Interviewer: What is the target, and where does the binder sit?

Designer: It is bacterial ribosomal RNA large subunit methyltransferase H. The site spans a helix near its N-terminus, another near its C-terminus, and adjoining loops.

Interviewer: The target sequence is: MQIDLIAVGKRIPAWIESGFKEYTKRLPKNINFKLIEINPAVRGKSNSAENYKLKEEENINAALAKDSLMIIFDEHGKSISSTSLAKKLQSWNDEQQHISLIIGGPDGLSDEIKKKANQTWSLSEMTLPHGLVRVMVVEQLYRAWSITQNHPYHRE

The starting design, a helical minibinder of 78 residues, is: SAMSPALRARALDVIRLMVPNFRATQRGERMGIDIEEIEARIKALGLTEEELFEFYALLLETLREVNAEEPEEAYRRQ

Structure prediction before any mutation:
Amino acid sequence: MQIDLIAVGKRIPAWIESGFKEYTKRLPKNINFKLIEINPAVRGKSNSAENYKLKEEENINAALAKDSLMIIFDEHGKSISSTSLAKKLQSWNDEQQHISLIIGGPDGLSDEIKKKANQTWSLSEMTLPHGLVRVMVVEQLYRAWSITQNHPYHRE
Amino acid sequence: SAMSPALRARALDVIRLMVPNFRATQRGERMGIDIEEIEARIKALGLTEEELFEFYALLLETLREVNAEEPEEAYRRQ
């Protein structure tokens, strides 16, 4: 299966980047994983949050694989358990799915991206440091994989 | 587990300080700890590569536990 993680945010703190790399290098070979970083809109201007989201929307669309299953992370999305995600990983592998996982910038995702999404998930109701959400996503993928393998990680 | 019980306890102490600061930032409040302070506290633990992996597992598990409790608790208080 192919998983593209499209994440708004660059210049991630070193401790966050290290955590992301630790999880991504441990993903199994049947998960072809790619990170696509989107430049966040420049903050501190007199622009609205909507203008920042529109600029990021353009770049997200340019990065989005044409035929991928599009999943966004939003605080109002459906909570996804590790067990549920493990079942999805099995299905995605069997069908050779191409998945696009999308994490928005500080102001969230545009309404057009939200309408376009095939599924909307929630990982946390907390606002996290911007780079940490991507670590949470990859850890959730690794945990779900560990369940499919009965690997001890998911019990810790 | 790569971490000794003593190191794990120290790691959890750092995590417990981090979680309230993330919540305060979410509400637009300033606590006393920024990203640079977080980085310094993690470095002070002296984690190896495998211990750092476990640190992130502990952090993310803690965040999931807090998140699961808050929705149910808030519902019950209504």
């Amino acid at each position: 299966m192919q998983i593209d993680l499209i994440a708004v945010g660059k210049r991630i703190p070193a401790w966050i980047e290290s955590g992301f790399k630790e999880y991504t290098k441990r993903l199994p070979k049947n998960i072809n994983f790619k990170l696509i970083e989107i430049n966040p809109a420049v903050r501190g201007k007199s622009n609205s949050a909507e203008n920042y989201k529109l600029k990021e929307e353009e770049n997200i669309n340019a990065a989005l694989a044409k035929d991928s299953l599009m999943i966004i992370f939003d605080e109002h999305g459906k909570s996804i358990s590790s067990t549920s995600l493990a079942k999805k990983l099995q299905s995605w592998n069997d069908e050779q799915q191409h998945i696009s996982l999308i994490i928005g910038g500080p102001d969230g995702l545009s309404d057009e991206i939200k309408k376009k999404a095939n599924q909307t998930w929630s990982l946390s109701e907390m606002t996290l440091p911007h780079g940490l959400v991507r670590v949470m996503v990859v850890e959730q993928l690794y945990r779900a994989w560990s369940i499919t393998q009965n690997h001890p990680y998911h019990r810790e | 587990s790569a971490m000794s019980p003593a190191l794990r306890a120290r790691a959890l102490d750092v995590i417990r300080l981090m979680v309230p600061n993330f919540r305060a930032t979410q509400r637009g409040e300033r606590m006393g700890i920024d990203i640079e302070e977080i980085e310094a506290r993690i470095k002070a633990l002296g984690l190896t590569e495998e211990e750092l992996f476990e640190f992130y597992a502990l952090l993310l598990e803690t965040l999931r536990e807090v998140n699961a409790e808050e929705p149910e608790e808030a519902y019950r208080r209504q």

How should we read the results?

Designer: However plausible, all these structures and binding effects are computed, not measured. Each design makes substitutions in the best binder so far, the current lead, and is compared with it.

Interviewer: Tyr56, in the binder's third helix, lies against target Trp15, Gly19 and Tyr23 and hydrogen-bonds to the Trp15 backbone. What does Tyr56→Lys do?

Designer: It is predicted to weaken binding greatly, and no reliable pose emerges. Lysine probably cannot replace the ring's broad contact, and brings charge into a largely nonpolar spot.

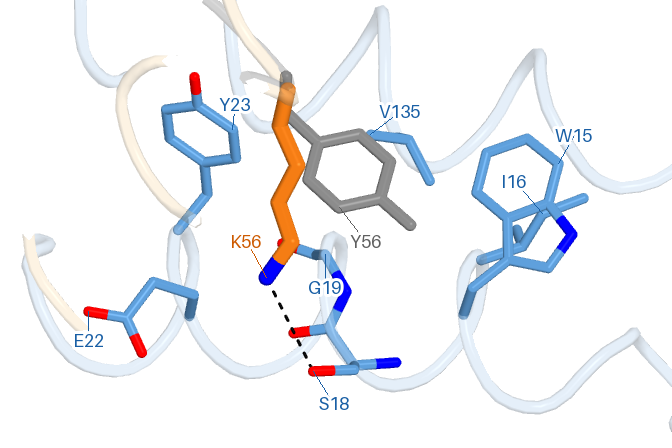
Tyr56→Lys, with the old side chain gray, the new one orange, and target residues, including Trp15, Gly19 and Tyr23, blue. Here and below, any dashes link polar atoms that lie close in one sampled model; the text follows the consensus of the predictions, so the two can differ.

Interviewer: What about Tyr56→Ile with Gln26→Tyr and Glu39→Ile? Gln26, in helix one, meets target Met126 and Thr127 and hydrogen-bonds to the Glu125 backbone. Glu39, in helix two, touches target Trp15.

Designer: This design underperforms badly in silico and cannot be placed with confidence. Losing the ring at 56 is a plausible cause, though the other substitutions may contribute.

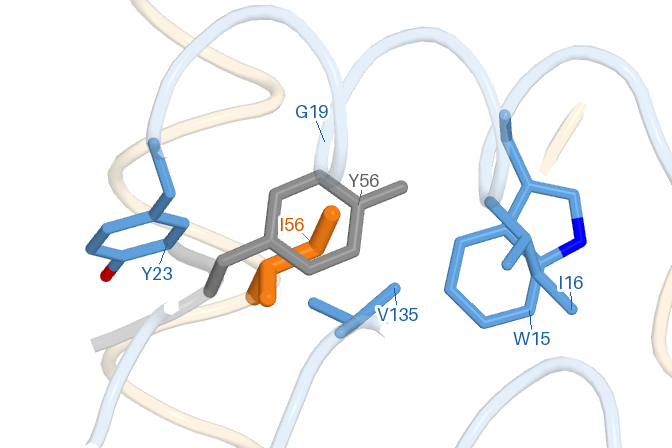
Tyr56→Ile beside target Trp15, Gly19 and Tyr23.

Interviewer: Ile38, in helix two, also rests against target Trp15. How does Ile38→Ala fare?

Designer: It is predicted to be harmless but no better, so the starting design remains the current lead. Alanine still reaches Trp15, suggesting the extra bulk adds little.

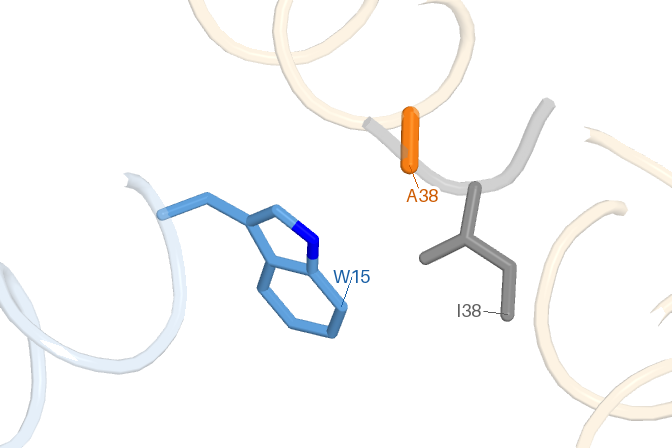
Ile38→Ala beside target Trp15.

Interviewer: And a longer side chain at that contact, Ile38→Met?

Designer: Predicted binding is essentially unchanged. Methionine only grazes target Trp15, which again suggests this contact contributes little.

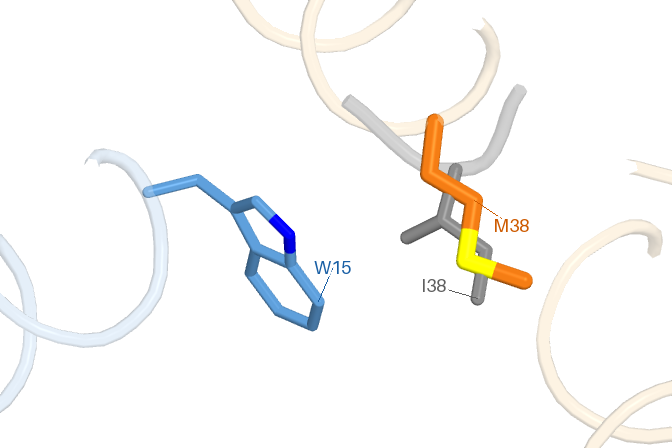
Ile38→Met beside target Trp15.

Interviewer: Take Ile42→Glu, Glu49→Phe and Leu52→Ile together. Ile42, in helix two, contacts target Trp15. In helix three, Glu49 forms a salt bridge with target Lys25 beside the like-charged Glu22, and Leu52 brushes target Ser18.

Designer: They are predicted to impair binding severely, leaving no dependable pose. Placing charge against the tryptophan or losing the salt bridge could be responsible, but neither is isolated.

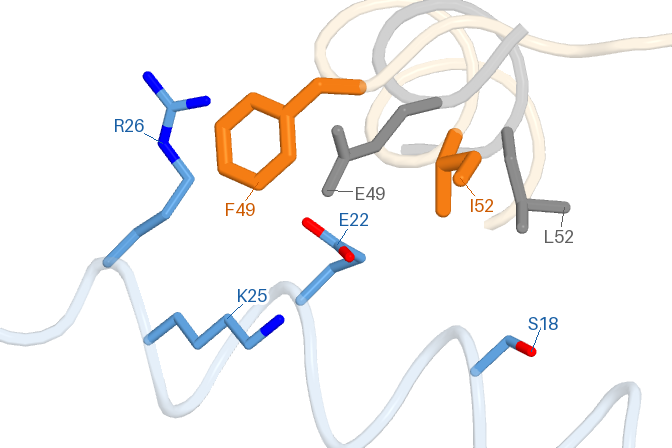
Glu49→Phe and Leu52→Ile near target Ser18, Glu22, Lys25 and Arg26.

Interviewer: What of Phe22→Leu, Phe53→Leu and Leu59→Arg? Phe22, in helix one, covers target Pro129 and Leu132. In helix three, Phe53 sits among target Tyr23, Arg26, Tyr142 and Tyr153, while Leu59 meets target Leu132.

Designer: The design is predicted to bind far more weakly, and its placement is uncertain. Together they remove aromatic surface and put charge by a hydrophobic patch, both plausible costs.

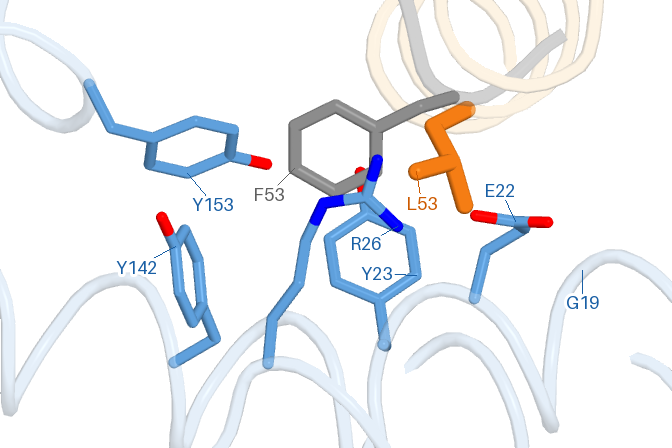
Phe53→Leu, overlaid on the earlier design's pose, among target Tyr23, Arg26, Tyr142 and Tyr153.

Interviewer: Back at the tyrosine between target Trp15 and Tyr23, what does Tyr56→Arg do?

Designer: It is predicted to be harmful, again without a reliable pose. The loss is smaller than with lysine, perhaps because arginine's flat end partly imitates a ring.

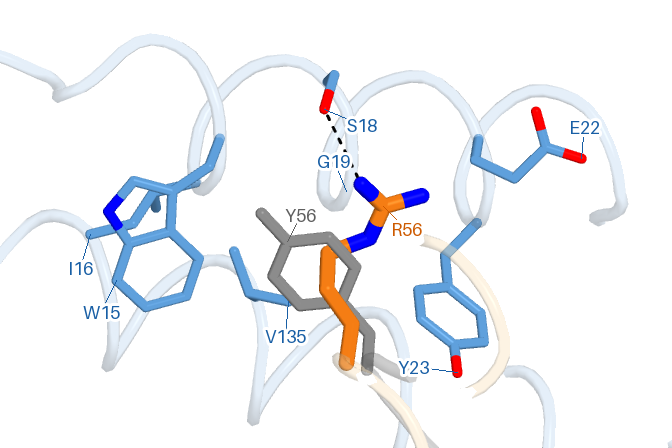
Tyr56→Arg beside target Trp15, Gly19 and Tyr23.

Interviewer: Suppose Ile38→Tyr and Glu39→Ile, both at target Trp15, come with Leu59→Met at target Leu132.

Designer: That combination underperforms by a wide margin in silico. Its contacts cannot be trusted, so the cause is unclear. Position 38 accepts alanine and methionine, but a rigid ring might crowd it.

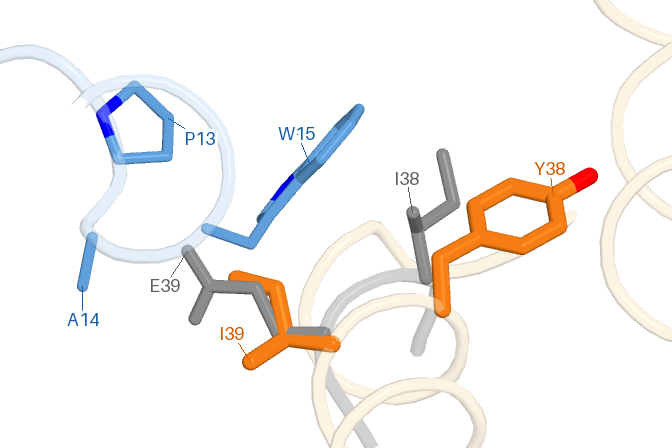
Glu39→Ile and Ile38→Tyr, overlaid on the earlier design's pose, near target Pro13, Ala14 and Trp15.

Interviewer: Binder Gln26 has that hydrogen bond to the target's Glu125 backbone. What happens with Gln26→Ser?

Designer: It is predicted to bind about as tightly, and is not kept. Serine bonds to the target's Thr127 backbone instead, while binder Leu63 loses target Met126. One hydrogen bond may stand in for the other, or neither may matter much.

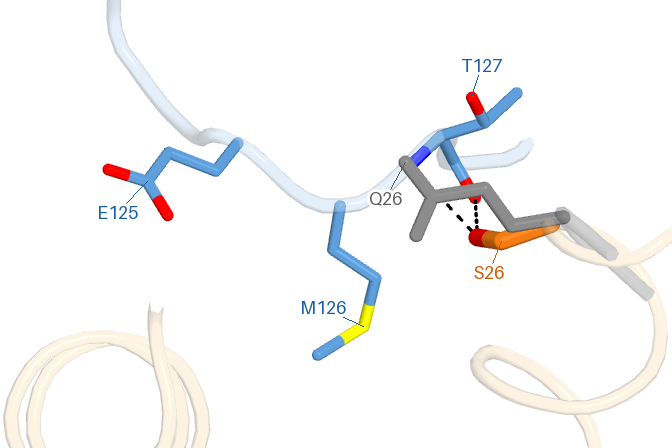
Gln26→Ser beside target Glu125, Met126 and Thr127.

Interviewer: How about Arg23→Tyr, Glu39→Phe and Ala57→Gly? Arg23, in helix one, touches target Met126, and Glu39 touches target Trp15. Ala57, in helix three, meets target Tyr153, and its backbone hydrogen-bonds to target Tyr23.

Designer: The set is predicted to weaken binding, with no convincing pose. Glycine may loosen the helix, but its effect cannot be separated from the others.

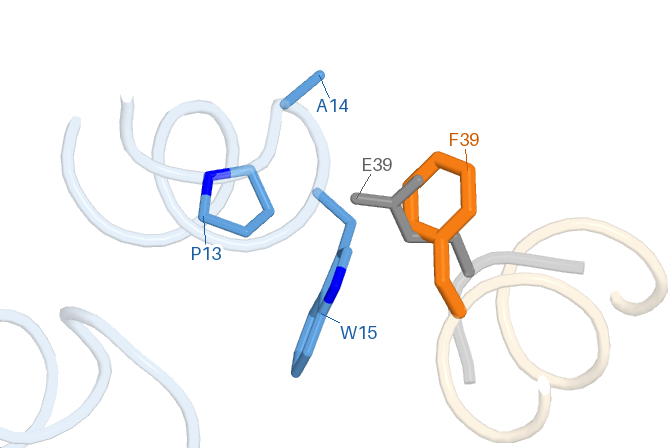
Glu39→Phe near target Pro13, Ala14 and Trp15.

Interviewer: And at those same contacts, Arg23→Val, Glu39→Gln and Ala57→Glu?

Designer: This underperforms in silico too. Gln39 keeps target Trp15, but Val23 hardly reaches target Met126. Glu57 still touches target Tyr153 and lies near target Glu156, so charge repulsion and lost packing are both candidates.

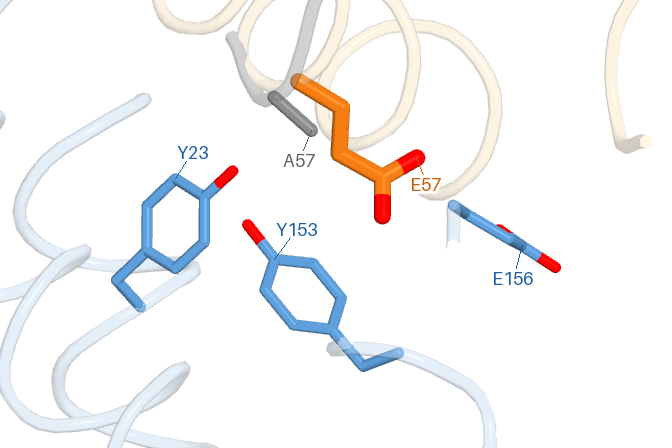
Ala57→Glu near target Tyr23, Tyr153 and Glu156.

Interviewer: Leu60, in helix three, presses against target Val135, Met136 and Glu139. What does Leu60→Ala do?

Designer: It is predicted to strengthen binding, and this design becomes the current lead. Alanine retains only Glu139, but new packing appears between binder Gln26 and target Glu125, binder Glu39 and target Pro13, and binder Leu52 and target Ser18. The smaller residue may let this version settle differently.

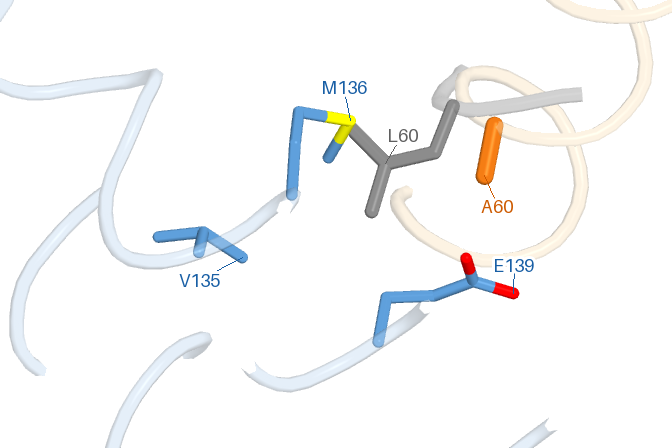
Leu60→Ala beside target Val135, Met136 and Glu139.

Interviewer: Binder Leu52 now lies against target Ser18 and Gly19. How does Leu52→Glu compare?

Designer: It is predicted to impair binding. Glutamate hydrogen-bonds to Ser18 but approaches target Glu22, and binder Glu39, Phe53 and Tyr56 all lose some packing. Repulsion probably outweighs the new bond.

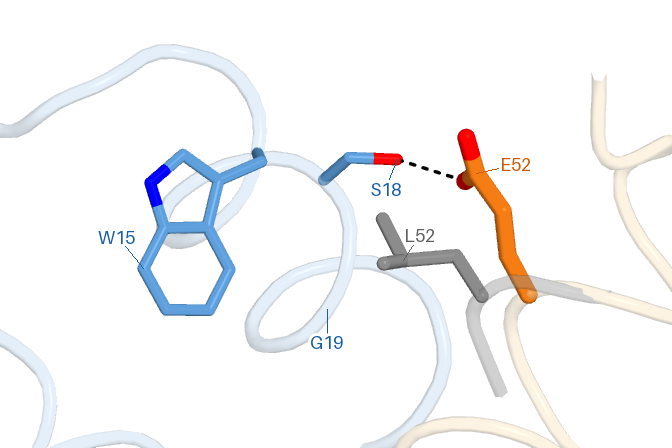
Leu52→Glu near target Trp15, Ser18 and Gly19.

Interviewer: Consider Gln26→Ala, Ile35→Asp and Ala60→Leu. In the current lead, Gln26 engages target Glu125 and Met126, Ile35 in helix two touches target Pro129, and Ala60 meets target Glu139.

Designer: This design outperforms the current lead in silico and replaces it. The pose shifts. Asp35 touches target Pro13 and hydrogen-bonds to Trp15, while binder Glu39 bonds to the target's Ala14 backbone. The restored Leu60 meets target Tyr23, Met136 and Glu139. Ala26 has no steady partner, and helix one loses other loop contacts. The new hydrogen bonds may outweigh those losses, though no single substitution can take the credit.

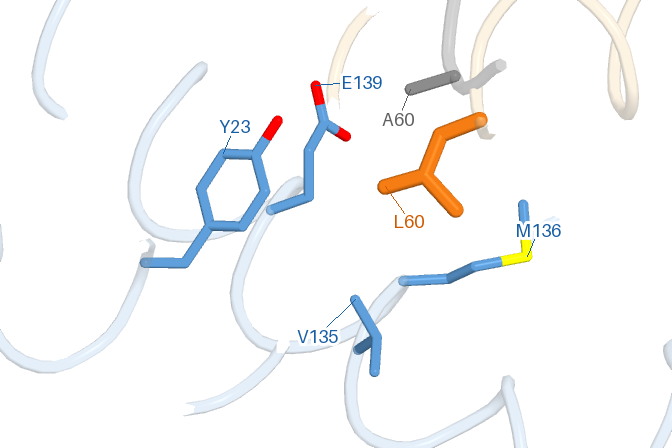
Ala60→Leu among target Tyr23, Val135, Met136 and Glu139.

Interviewer: Pro71, late in helix three, has no lasting contact with the target. What about Pro71→Ala?

Designer: It is predicted to improve binding greatly and is carried into the current lead. Ala71 rests against target Met126, which binder Tyr75 leaves. Binder Thr25 gains target Thr127, Leu128 and Pro129, although binder Phe22 loses target Trp15. Proline disrupts helical hydrogen bonding, so alanine may give a more regular helix that seats better against the loop.

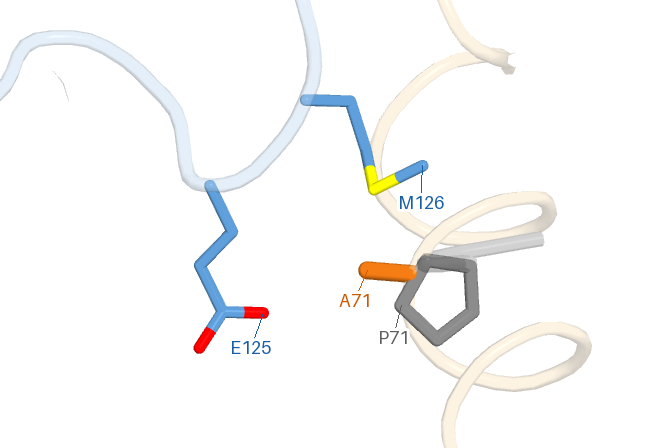
Pro71→Ala beside target Glu125 and Met126.

Interviewer: With binder Leu60 now against target Tyr23, Val135, Met136 and Glu139, what does Leu60→Val do?

Designer: It is predicted to be harmless, without gain, so leucine stays. Valine keeps Met136 and Glu139. Binder Asn67 gains hydrogen bonds to the target's loop backbone, while binder Leu59 loses target Leu132. Lost packing here seems recoverable elsewhere.

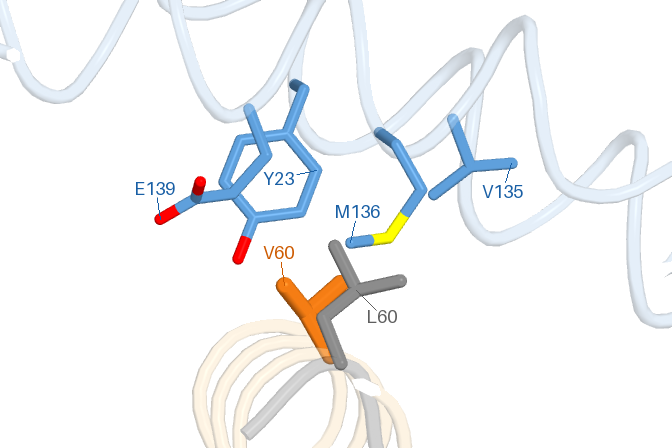
Leu60→Val among target Tyr23, Val135, Met136 and Glu139.

Interviewer: What about Glu39→Lys, Glu49→Asp and Leu63→Val? Glu39 contacts target Ala14 and Trp15, Glu49 pairs with target Lys25, and Leu63, in helix three, nestles among target Leu128, Pro129, Leu132 and Met136.

Designer: The design is predicted to bind more weakly. Lys39 touches only Ala14, without the hydrogen bond, Asp49 loses the salt bridge, and Val63 reaches just target Glu125 and Leu128. A new salt bridge from binder Arg64 to target Glu125 apparently cannot offset the combined losses.

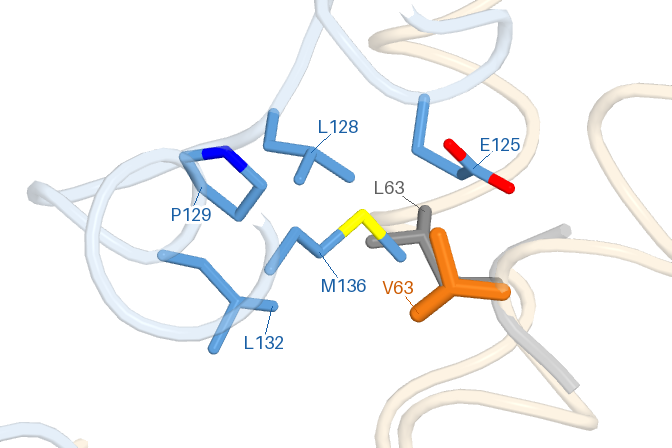
Leu63→Val near target Glu125, Leu128, Pro129, Leu132 and Met136.

Interviewer: And Glu39→Tyr alone, replacing the side chain that bonds to the target's Ala14 backbone?

Designer: It roughly matches the current lead in silico and is not kept. Tyrosine lies against target Ala14 and Trp15 without that bond, suggesting the bond is dispensable or the ring compensates.

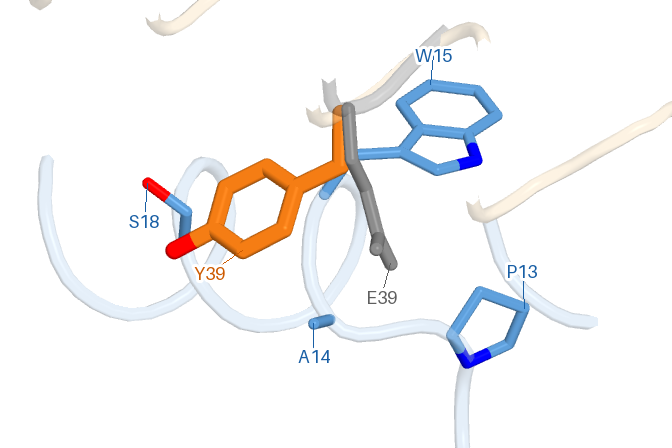
Glu39→Tyr near target Pro13, Ala14, Trp15 and Ser18.

Interviewer: Which design ranks best overall?

Designer: The one carrying Gln26→Ala, Ile35→Asp and Pro71→Ala, with leucine back at 60. It is predicted to bind far more tightly than the start, with a confidently modelled interface.

Its sequence is: SAMSPALRARALDVIRLMVPNFRATARGERMGIDDEEIEARIKALGLTEEELFEFYALLLETLREVNAEEAEEAYRRQ

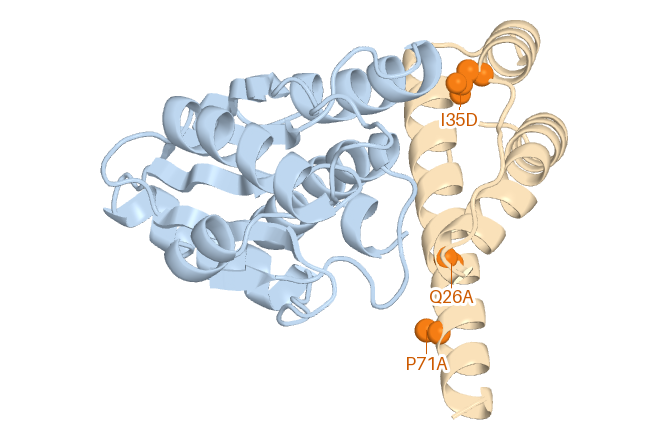
The final complex, with the target pale blue, the binder pale orange, and side chains that differ from the start as orange spheres.

Interviewer: So what does this target want from a binder?

Designer: The predictions favor an aromatic and hydrophobic face along helix three. Tyr56, beside target Trp15 and Gly19, has the clearest support. They also favor keeping aromatic Phe22 and Phe53, aliphatic Ile42, Leu59 and Leu63, and small Ala57, though that evidence comes from combined substitutions.

Around this core, the favored design offers hydrogen bonds to target Trp15 and Ala14 through Asp35 and Glu39, and pairs Glu49 and Glu50 with target Lys25 and Arg26. Alanine is strongly preferred to proline at binder position 71, beside target Met126. Binder positions 26, 38, 39 and 60 allow some variety, and the best size at 60 appears to depend on the surrounding design.

The predictions argue against positive charge at 56 and against glutamate at 52, near target Glu22. More tentatively, they disfavor an acid at 57, near target Glu156, and shrinking or charging several of the core's hydrophobic side chains at once.